Supplementary Note: Sequence variation in a 64-residue minibinder against a DUF1768 domain-containing protein

The target site posed a mixed chemical problem. Its loops present aromatic and nonpolar surface, notably W24, W42, P141, Y142 and W146, while the neighbouring helices carry many positive charges, among them K65, K88, K89, R92 and R103. Acids (E58, D143) are scattered between them. A binder must therefore cover greasy surface and answer charge within one small footprint. The target was a DUF1768 domain-containing protein from Bacteroidota, and the binder was a minibinder of three helices. Structures and outcomes alike were computed by a model; they are plausible, but no experiment has tested them.

Target sequence: MKYSNEWLLQHLASGRDFSYLFFWGHRPLASGKIGRSCLSQWFASGFTHAGIHYPTAEHWMMAGKARHFNDEEILAKVLQTNDPMQAKKLGRKVSNFSVESWREVMTDLVAEGSYHKFVQNPRLRDFLLATGEKVLVEASPYDQVWGIGMGAQDQRANHPEQWQGTNWLGWCLMEARDRIRQQR

Starting binder sequence: QRFPDRDLTDREAAELIERLFEQLELFDDPYGPDARAIRSEVERIAAGHPSAYQKALDLFYSSI

The two are predicted to dock like this:
């Protein structure tokens, strides 16, 4: 993983300026245009990998979690629902769960899922590429693992040294953006 | 939008906060006034039940 909070802080300390794109929420725009909600793990964004269909990136992550812990029953249930909230709840029931073991693989897994999601959905891919060099930030007031633990309207969101979360979804999306960009 | 007036146990508070997180995901604009009302209710319950709040965060948002 190239990107992290540490990566960002080191570049800021060296005098580099960044633009930020804050996102939180998964509902599509009423206009039908693609907006920043497409960056959410819950955005309806079907893709296929190794012959298996995933309705959202959340399904990809929860299926990957079930596979990592060898829970075929939960895996089958995750792949049978279309609801990302149900997929998330199923992921909590994965047997023999170890947070240390999961943390070793979860960011690479989500970065890979993000690649497939955006490369297989051209309108979403175009949105992601159009973000240019912006730092992508999940401005969730609650999620301190995948987001920054504060909303976009919090003045501290513009000061990464004051973030209350690790923003791993943002970094995974930027990895996917780089990977897609390198394809041409 | 009134939640129970009685004192909540930590278990009841955690379950209620999880339902509020689920409701929050239903709004088109997570920063709009309806979503803000849900977030304010989470903060009110969390102030009385900080360990229940952390448990609900871990279960709903963190990958534990």
């Amino acid at each position: 993983m190239k990107y992290s909070n540490e990566w960002l802080l080191q570049h800021l300390a060296s005098g580099r300026d960044f633009s930020y794109l804050f996102f939180w929420g998964h509902r599509p725009l009423a206009s039908g245009k693609i907006g920043r909600s497409c960056l959410s793990q819950w955005f309806a964004s079907g893709f296929t990998h190794a012959g298996i269909h995933y309705p959202t990136a959340e399904h990809w992550m929860m299926a990957g979690k079930a596979r990592h812990f060898n829970d075929e029953e939960i895996l089958a249930k995750v792949l049978q629902t279309n609801d990302p909230m149900q997929a998330k709840k199923l992921g909590r029931k994965v047997s023999n769960f170890s947070v240390e073991s999961w943390r070793e693989v979860m960011t690479d897994l989500v970065a890979e899922g993000s690649y497939h999601k955006f490369v297989q959905n051209p309108r979403l891919r175009d949105f992601l590429l159009a973000t240019g060099e912006k730092v992508l930030v999940e401005a969730s007031p609650y999620d301190q693992v995948w987001g920054i633990g504060m909303g976009a309207q919090d003045q501290r969101a513009n000061h990464p040294e004051q973030w209350q979360g690790t923003n791993w979804l943002g970094w995974c999306l930027m990895e996917a953006r780089d990977r897609i960009r390198q394809q041409r | 939008q009134r939640f129970p007036d009685r004192d909540l146990t930590d278990r009841e508070a955690a379950e209620l906060i999880e339902r509020l997180f689920e409701q929050l995901e239903l709004f088109d604009d997570p920063y709009g006034p309806d979503a803000r009302a849900i977030r304010s209710e989470v903060e009110r319950i969390a102030a009385g039940h900080p360990s229940a709040y952390q448990k609900a965060l871990d279960l709903f948002y963190s990958s534990i």

In the starting model, helix 1 of the binder set F21 and L24 against the target's Y142, with L24 also touching W24, while E18 and E22 formed salt bridges with the target's R92 and K89. Binder helix 3 added Y53, L57 and Y61 around Y142. Each variant below was built on the parent, meaning the best design so far.

1. The first variant carried S62G and I64R, at the end of binder helix 3 and in the tail after it. It was far more likely to bind, by the model, and became the parent. S62 had made only slight contact with the target's V145; G62 formed a backbone hydrogen bond to R103. I64 had offered a backbone hydrogen bond to K65, whereas R64 formed salt bridges with the target's E58 and D143 and packed against M61. The new positive charge probably suited those acids, although the two mutations were not separated.

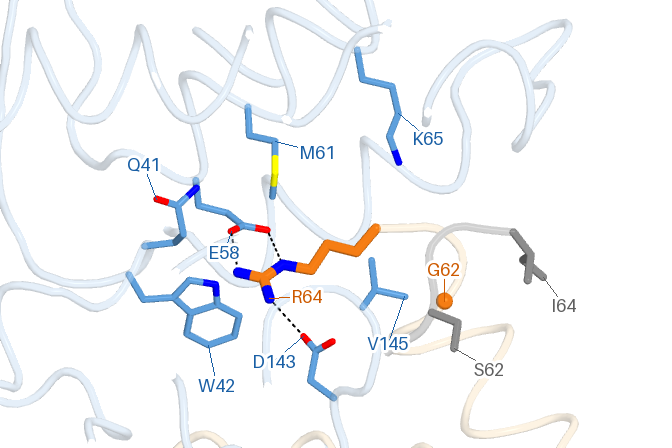
I64R and S62G near target residues Q41, W42, E58, M61, K65, D143 and V145, with the old side chains gray, the new ones orange, the target's residues blue, and the old binder laid onto the new pose. These views use one predicted model apiece and draw its polar contacts as dashes; the text follows the consensus of the predictions, so the two can differ.

2. R39I, in binder helix 2, scored above the parent and was carried forward. In the parent, R39 lay against the target's P141 and Y142; I39 kept only the contact with Y142. A plausible reason is that a nonpolar side chain suited the tyrosine ring better than a charged one, even with less surface touched.

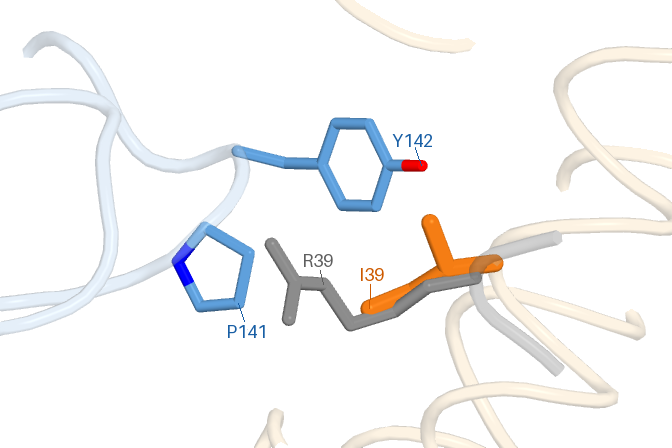
R39I beside target residues P141 and Y142.

3. F21Q and L24E, both in binder helix 1, were made together. The variant was predicted to be far less likely to bind, and the parent stayed. F21 had packed on the target's Y142, and L24 on W24 and Y142. With both replaced, the model could not place the binder reliably, so no new contacts can be read. Loss of nonpolar cover over these aromatics is the likely cause, but the pair does not show which mutation mattered more.

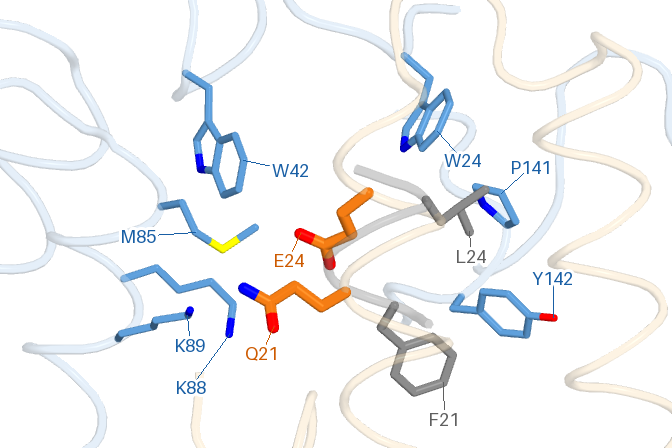
L24E and F21Q, the variant laid onto the earlier design's pose, with target residues W24, W42, M85, K88, K89, P141 and Y142.

4. E22R, also in helix 1, scored far below the parent, which was retained. E22 had packed on the target's M85 and formed a salt bridge with K89. No dependable pose emerged for the arginine variant. Reversing the charge beside a basic lysine probably replaced attraction with repulsion.

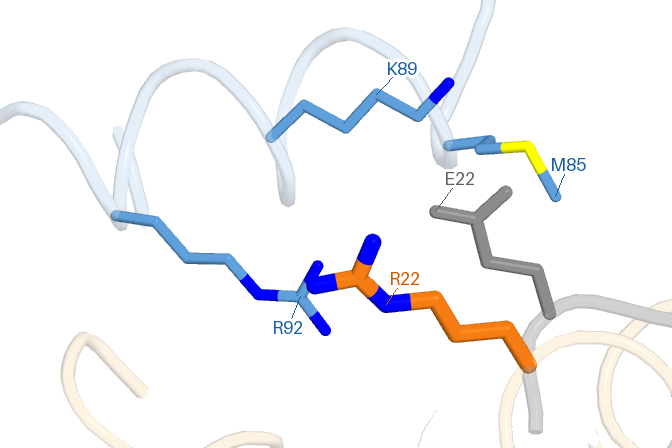
E22R near target residues M85, K89 and R92.

5. F21L and E22M changed neighbouring positions in helix 1. By the model, this variant was far less likely to bind, and it was set aside. L21 still touched the target's Y142, and M22 lay against M85, K88 and K89, but the salt bridge from E22 to K89 was gone. Uncharged methionine cannot replace that ionic contact, which may explain part of the drop; the smaller side chain at 21 may also have contributed.

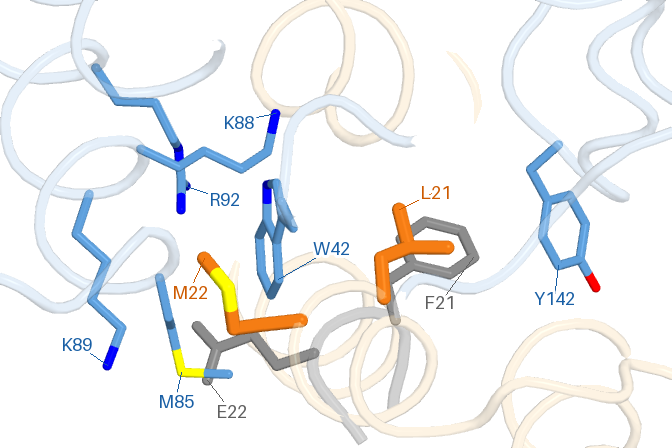
E22M and F21L near target residues W42, M85, K88, K89, R92 and Y142.

6. L59W and Y61H altered binder helix 3. The result fell far below the parent in predicted binding, so the parent was kept. W59 gained packing and a backbone hydrogen bond at the target's R92. H61 formed side-chain hydrogen bonds to the backbone of Y142 and Q144, but no longer packed on the Y142 ring as Y61 had. Elsewhere, binder residues E18 and E22 lost their salt bridges to R92 and K89. Those lost ionic contacts probably outweighed the gains, though neither mutation can be blamed alone.

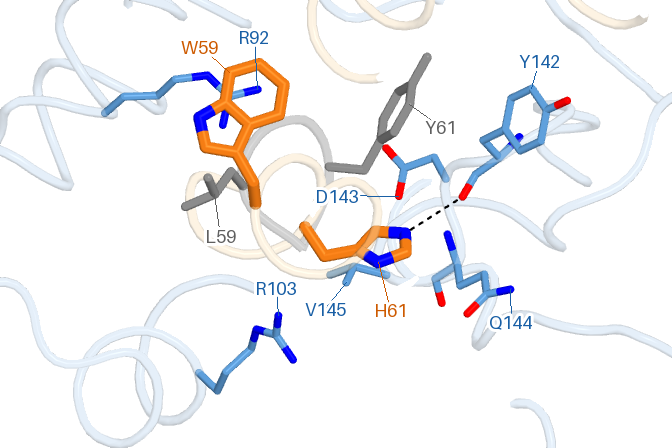
Y61H and L59W near target residues R92, R103, Y142, D143, Q144 and V145.

7. P30L, in the loop after helix 1, was combined with S63V near the end of helix 3. Predicted binding became far less likely, and the parent remained in place. L30 kept the contacts of P30 with the target's W24 and P141. At 63, serine's backbone hydrogen bond to K65 and its packing on F97 gave way to a backbone hydrogen bond to W102 and packing on R103 and V145. The contacts hint at a disturbed helix end, but do not settle which mutation did the harm.

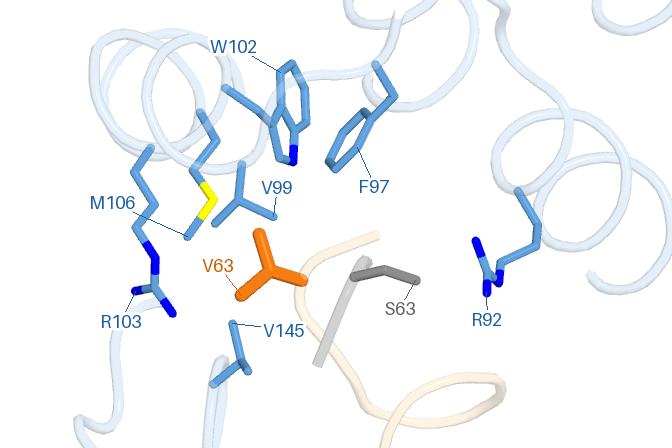
S63V near target residues R92, F97, V99, W102, R103, M106 and V145.

8. F27Q and D29S fell in the same binder loop. Together they scored above the parent and were carried forward. Neither position had more than marginal contact with the target, F27 near W24 and G25 and D29 near W24, and the replacements behaved alike. The binder's D28, lying between them, gained a salt bridge with the target's R27. That ionic contact may have helped, but the individual contributions remain unresolved.

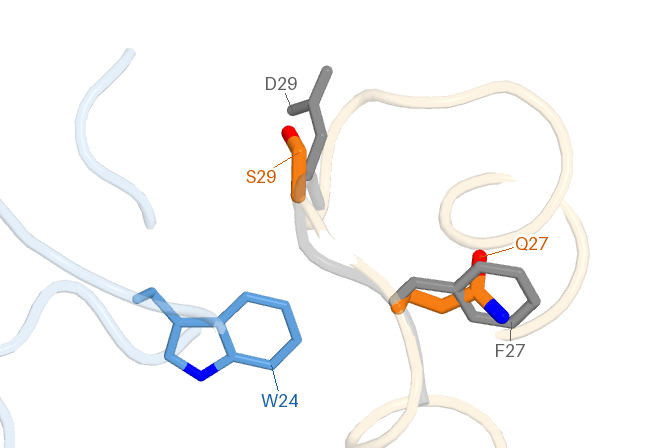
F27Q and D29S near target residue W24.

9. E18D, in helix 1, left the prediction about level with the parent, which was kept. Both the glutamate and the shorter aspartate formed a salt bridge with the target's R92. The retained negative charge is the likely reason for so little change.

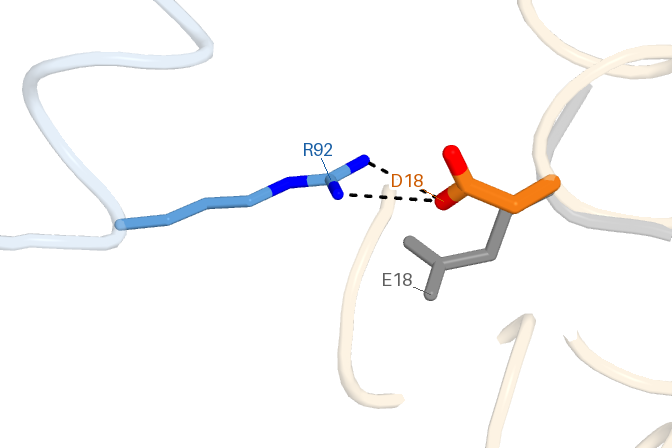
E18D near target residue R92.

10. E25R, on the same helix, was less likely to bind, by the model, and the parent stood. E25 had packed on the target's W42; R25 kept that contact and added hydrogen bonds to H26 and S40. The binder's R64 lost its packing on W146. These contacts do not readily explain the decline, since position 25 itself appeared to gain.

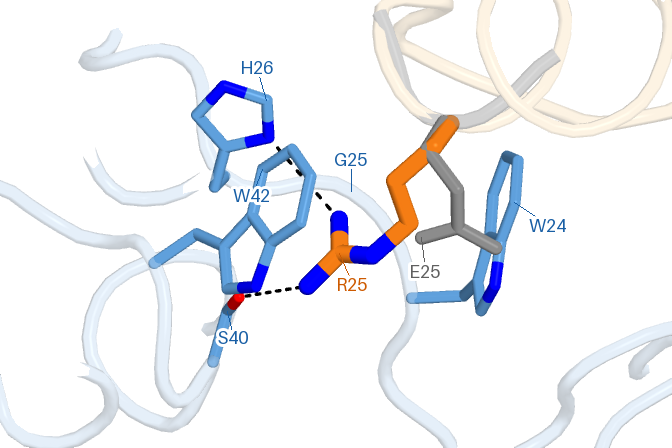
E25R near target residues W24, G25, H26, S40 and W42.

11. S51A and S63N, both in helix 3, produced no meaningful shift in the prediction, and the parent was retained. Position 51 had no steady contact with the target before or after. N63 preserved serine's backbone hydrogen bond to K65 and its packing on F97, consistent with the exchange of one small polar side chain for another being tolerated.

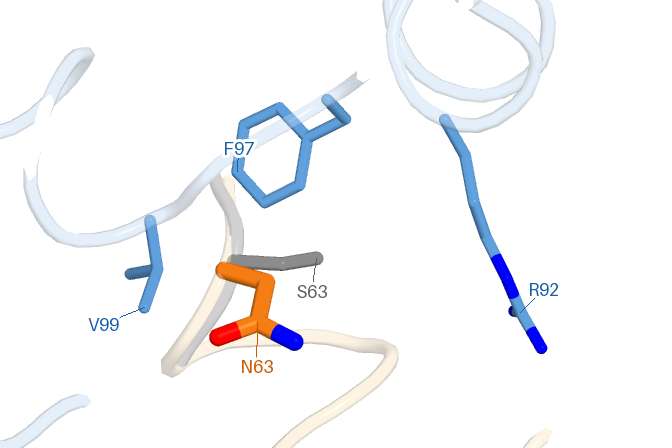
S63N near target residues R92, F97 and V99.

12. L24R placed a positive charge in the middle of helix 1. It scored far below the parent, which did not change. L24 had packed on the target's W24 and Y142; with arginine there, the model found no trustworthy placement. A charged side chain probably fitted poorly where a nonpolar one had covered two aromatic residues.

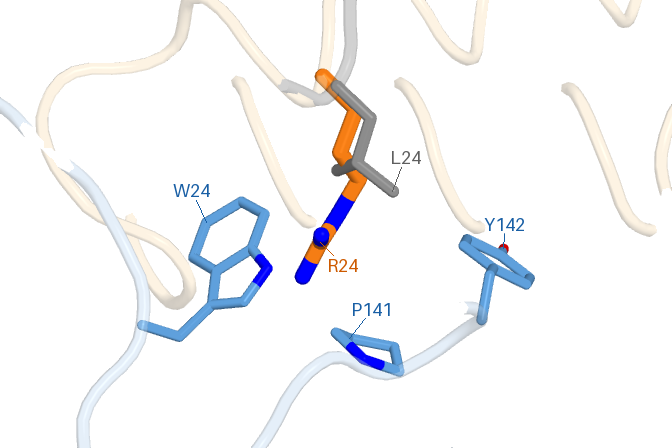
L24R near target residues W24, P141 and Y142.

13. Y61Q and G62L changed adjacent residues in helix 3. The model made this variant far less likely to bind, leaving the parent in place. Q61 lost the packing of Y61 on the target's Y142, and L62 lost the backbone hydrogen bond of G62 to R103. Binder residues I39, V42 and Y53 also came away from Y142. Losing the aromatic side chain at 61 may have weakened this cluster, but the bulkier residue at 62 is an equally possible cause.

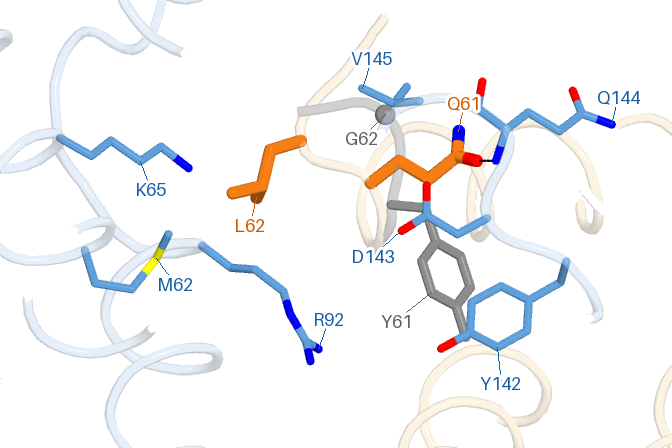
G62L and Y61Q, with the old binder laid onto the new pose, near target residues M62, K65, R92, Y142, D143, Q144 and V145.

14. V42I, in helix 2, was paired with S63N. The prediction stayed close to that for the parent, which was kept. I42 packed on the target's Y142 as V42 had, and N63 again held the contacts of serine with K65 and F97. The binder's R64 lost packing on M61 and W146, apparently at little cost.

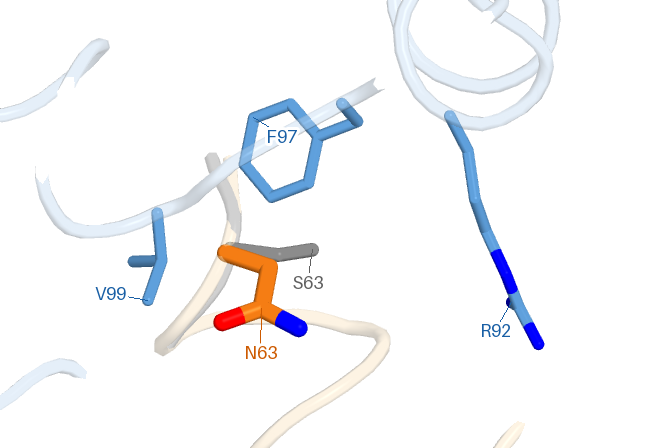
S63N near target residues R92, F97 and V99.

15. S40A, also in helix 2, scored much as the parent did and was not adopted. Neither side chain had a steady contact with the target, which fits the near-absence of any effect.

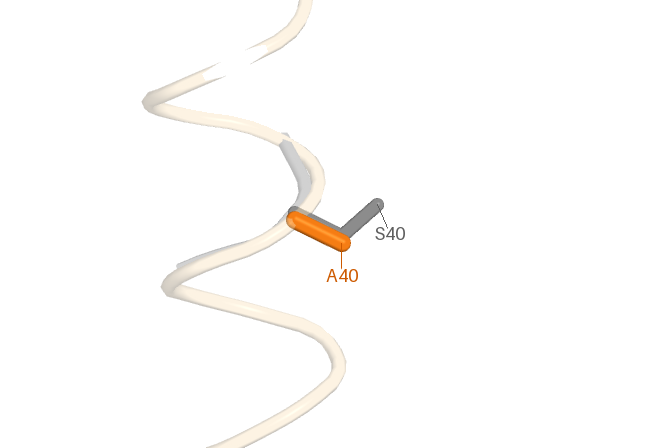
S40A, with no target residue close enough to be drawn.

16. V42I was then made alone. Predicted binding was essentially unchanged, and the parent remained. Valine and isoleucine both packed on the target's Y142, so two similar nonpolar side chains seemed to serve equally well.

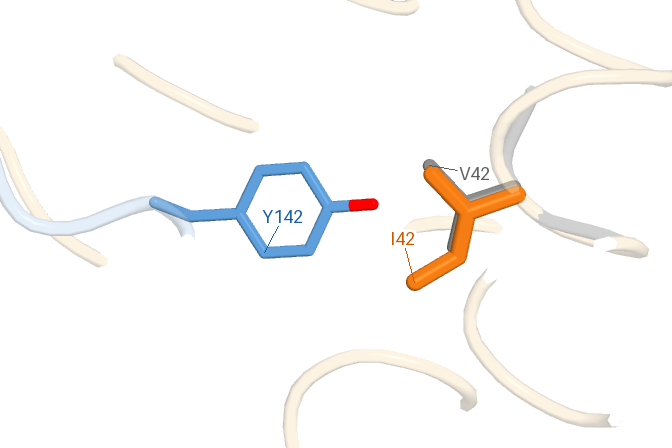
V42I near target residue Y142.

17. S63N, made alone, was likewise about as likely to bind as the parent, which was retained. Asparagine kept the backbone hydrogen bond to the target's K65 and the packing on F97. The binder's L59 gained packing on R92 while R64 lost it on W146, with no clear net effect.

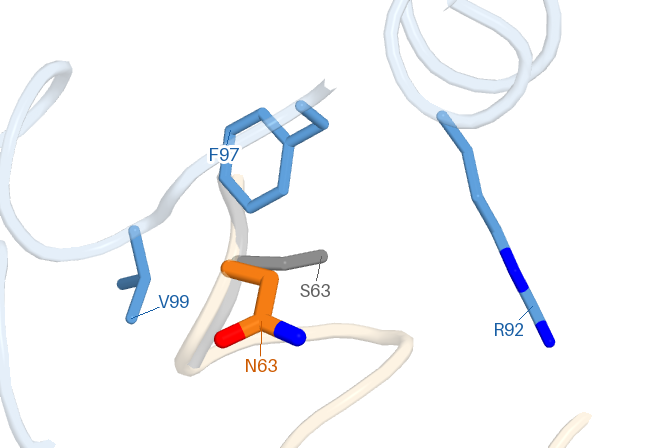
S63N near target residues R92, F97 and V99.

18. Y31V, in the loop after helix 1, and R64Q, in the tail, were made together. The variant was less likely to bind, by the model, and the parent was kept. V31 lost the side-chain hydrogen bonds of Y31 to the backbone of the target's G151, A152 and Q153, keeping only packing on Q153. Q64 lost the salt bridges of R64 with E58 and D143. Neither replacement can restore those polar contacts in full, but their separate costs are unknown.

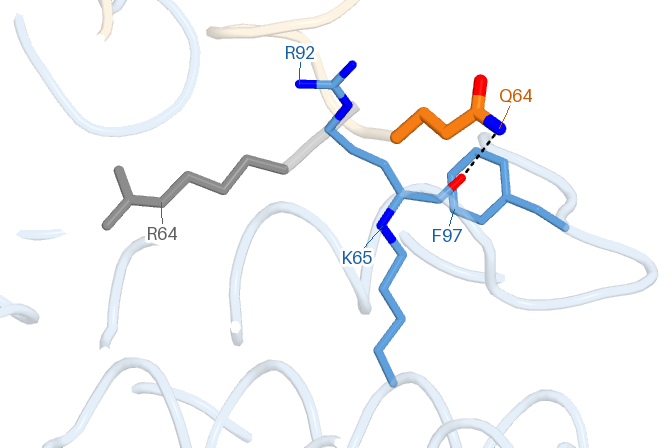
R64Q, with the old binder laid onto the new pose, near target residues K65, R92 and F97.

The best design overall was the parent established by variant 8, carrying S62G, I64R, R39I, F27Q and D29S. The model rated it far more likely to bind than the starting design.

Final binder sequence: QRFPDRDLTDREAAELIERLFEQLELQDSPYGPDARAIISEVERIAAGHPSAYQKALDLFYGSR

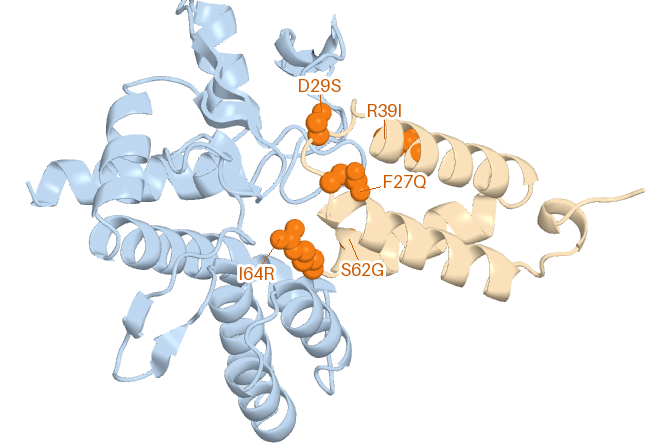
The whole final complex, with the target pale blue, the binder pale orange, and the side chains that differ from the start shown as orange spheres.

What this target wants from a binder, as far as the predictions show, is nonpolar cover over W24 and Y142, framed by well-placed charge. L24 appears central: arginine there was strongly disfavoured on its own, and glutamate fared badly alongside F21Q. Phenylalanine at 21 and tyrosine at 61 are also favoured, though both were tested only in pairs. At 39, isoleucine is preferred to arginine, and at 42 valine and isoleucine look interchangeable.

Facing the target's basic helices, the predictions favour acids at binder positions 18 and 22. Either acid serves at 18, while E22 should not become arginine; its replacement by methionine also coincided with a large loss, but in a pair. Glutamate is preferred to arginine at 25, for reasons the contacts leave open.

At the tail, arginine at 64 can answer E58 and D143, and glycine at 62 accompanied it in the best design, although neither was tested alone. Serine or asparagine suits 63; valine is doubtful. Y31 is worth keeping, with the same caution about paired evidence. Polar residues are acceptable at the loop's marginal positions 27 and 29, and position 40 tolerates change. Above all, the predictions advise against placing charge over the aromatic patch or positive charge beside K89.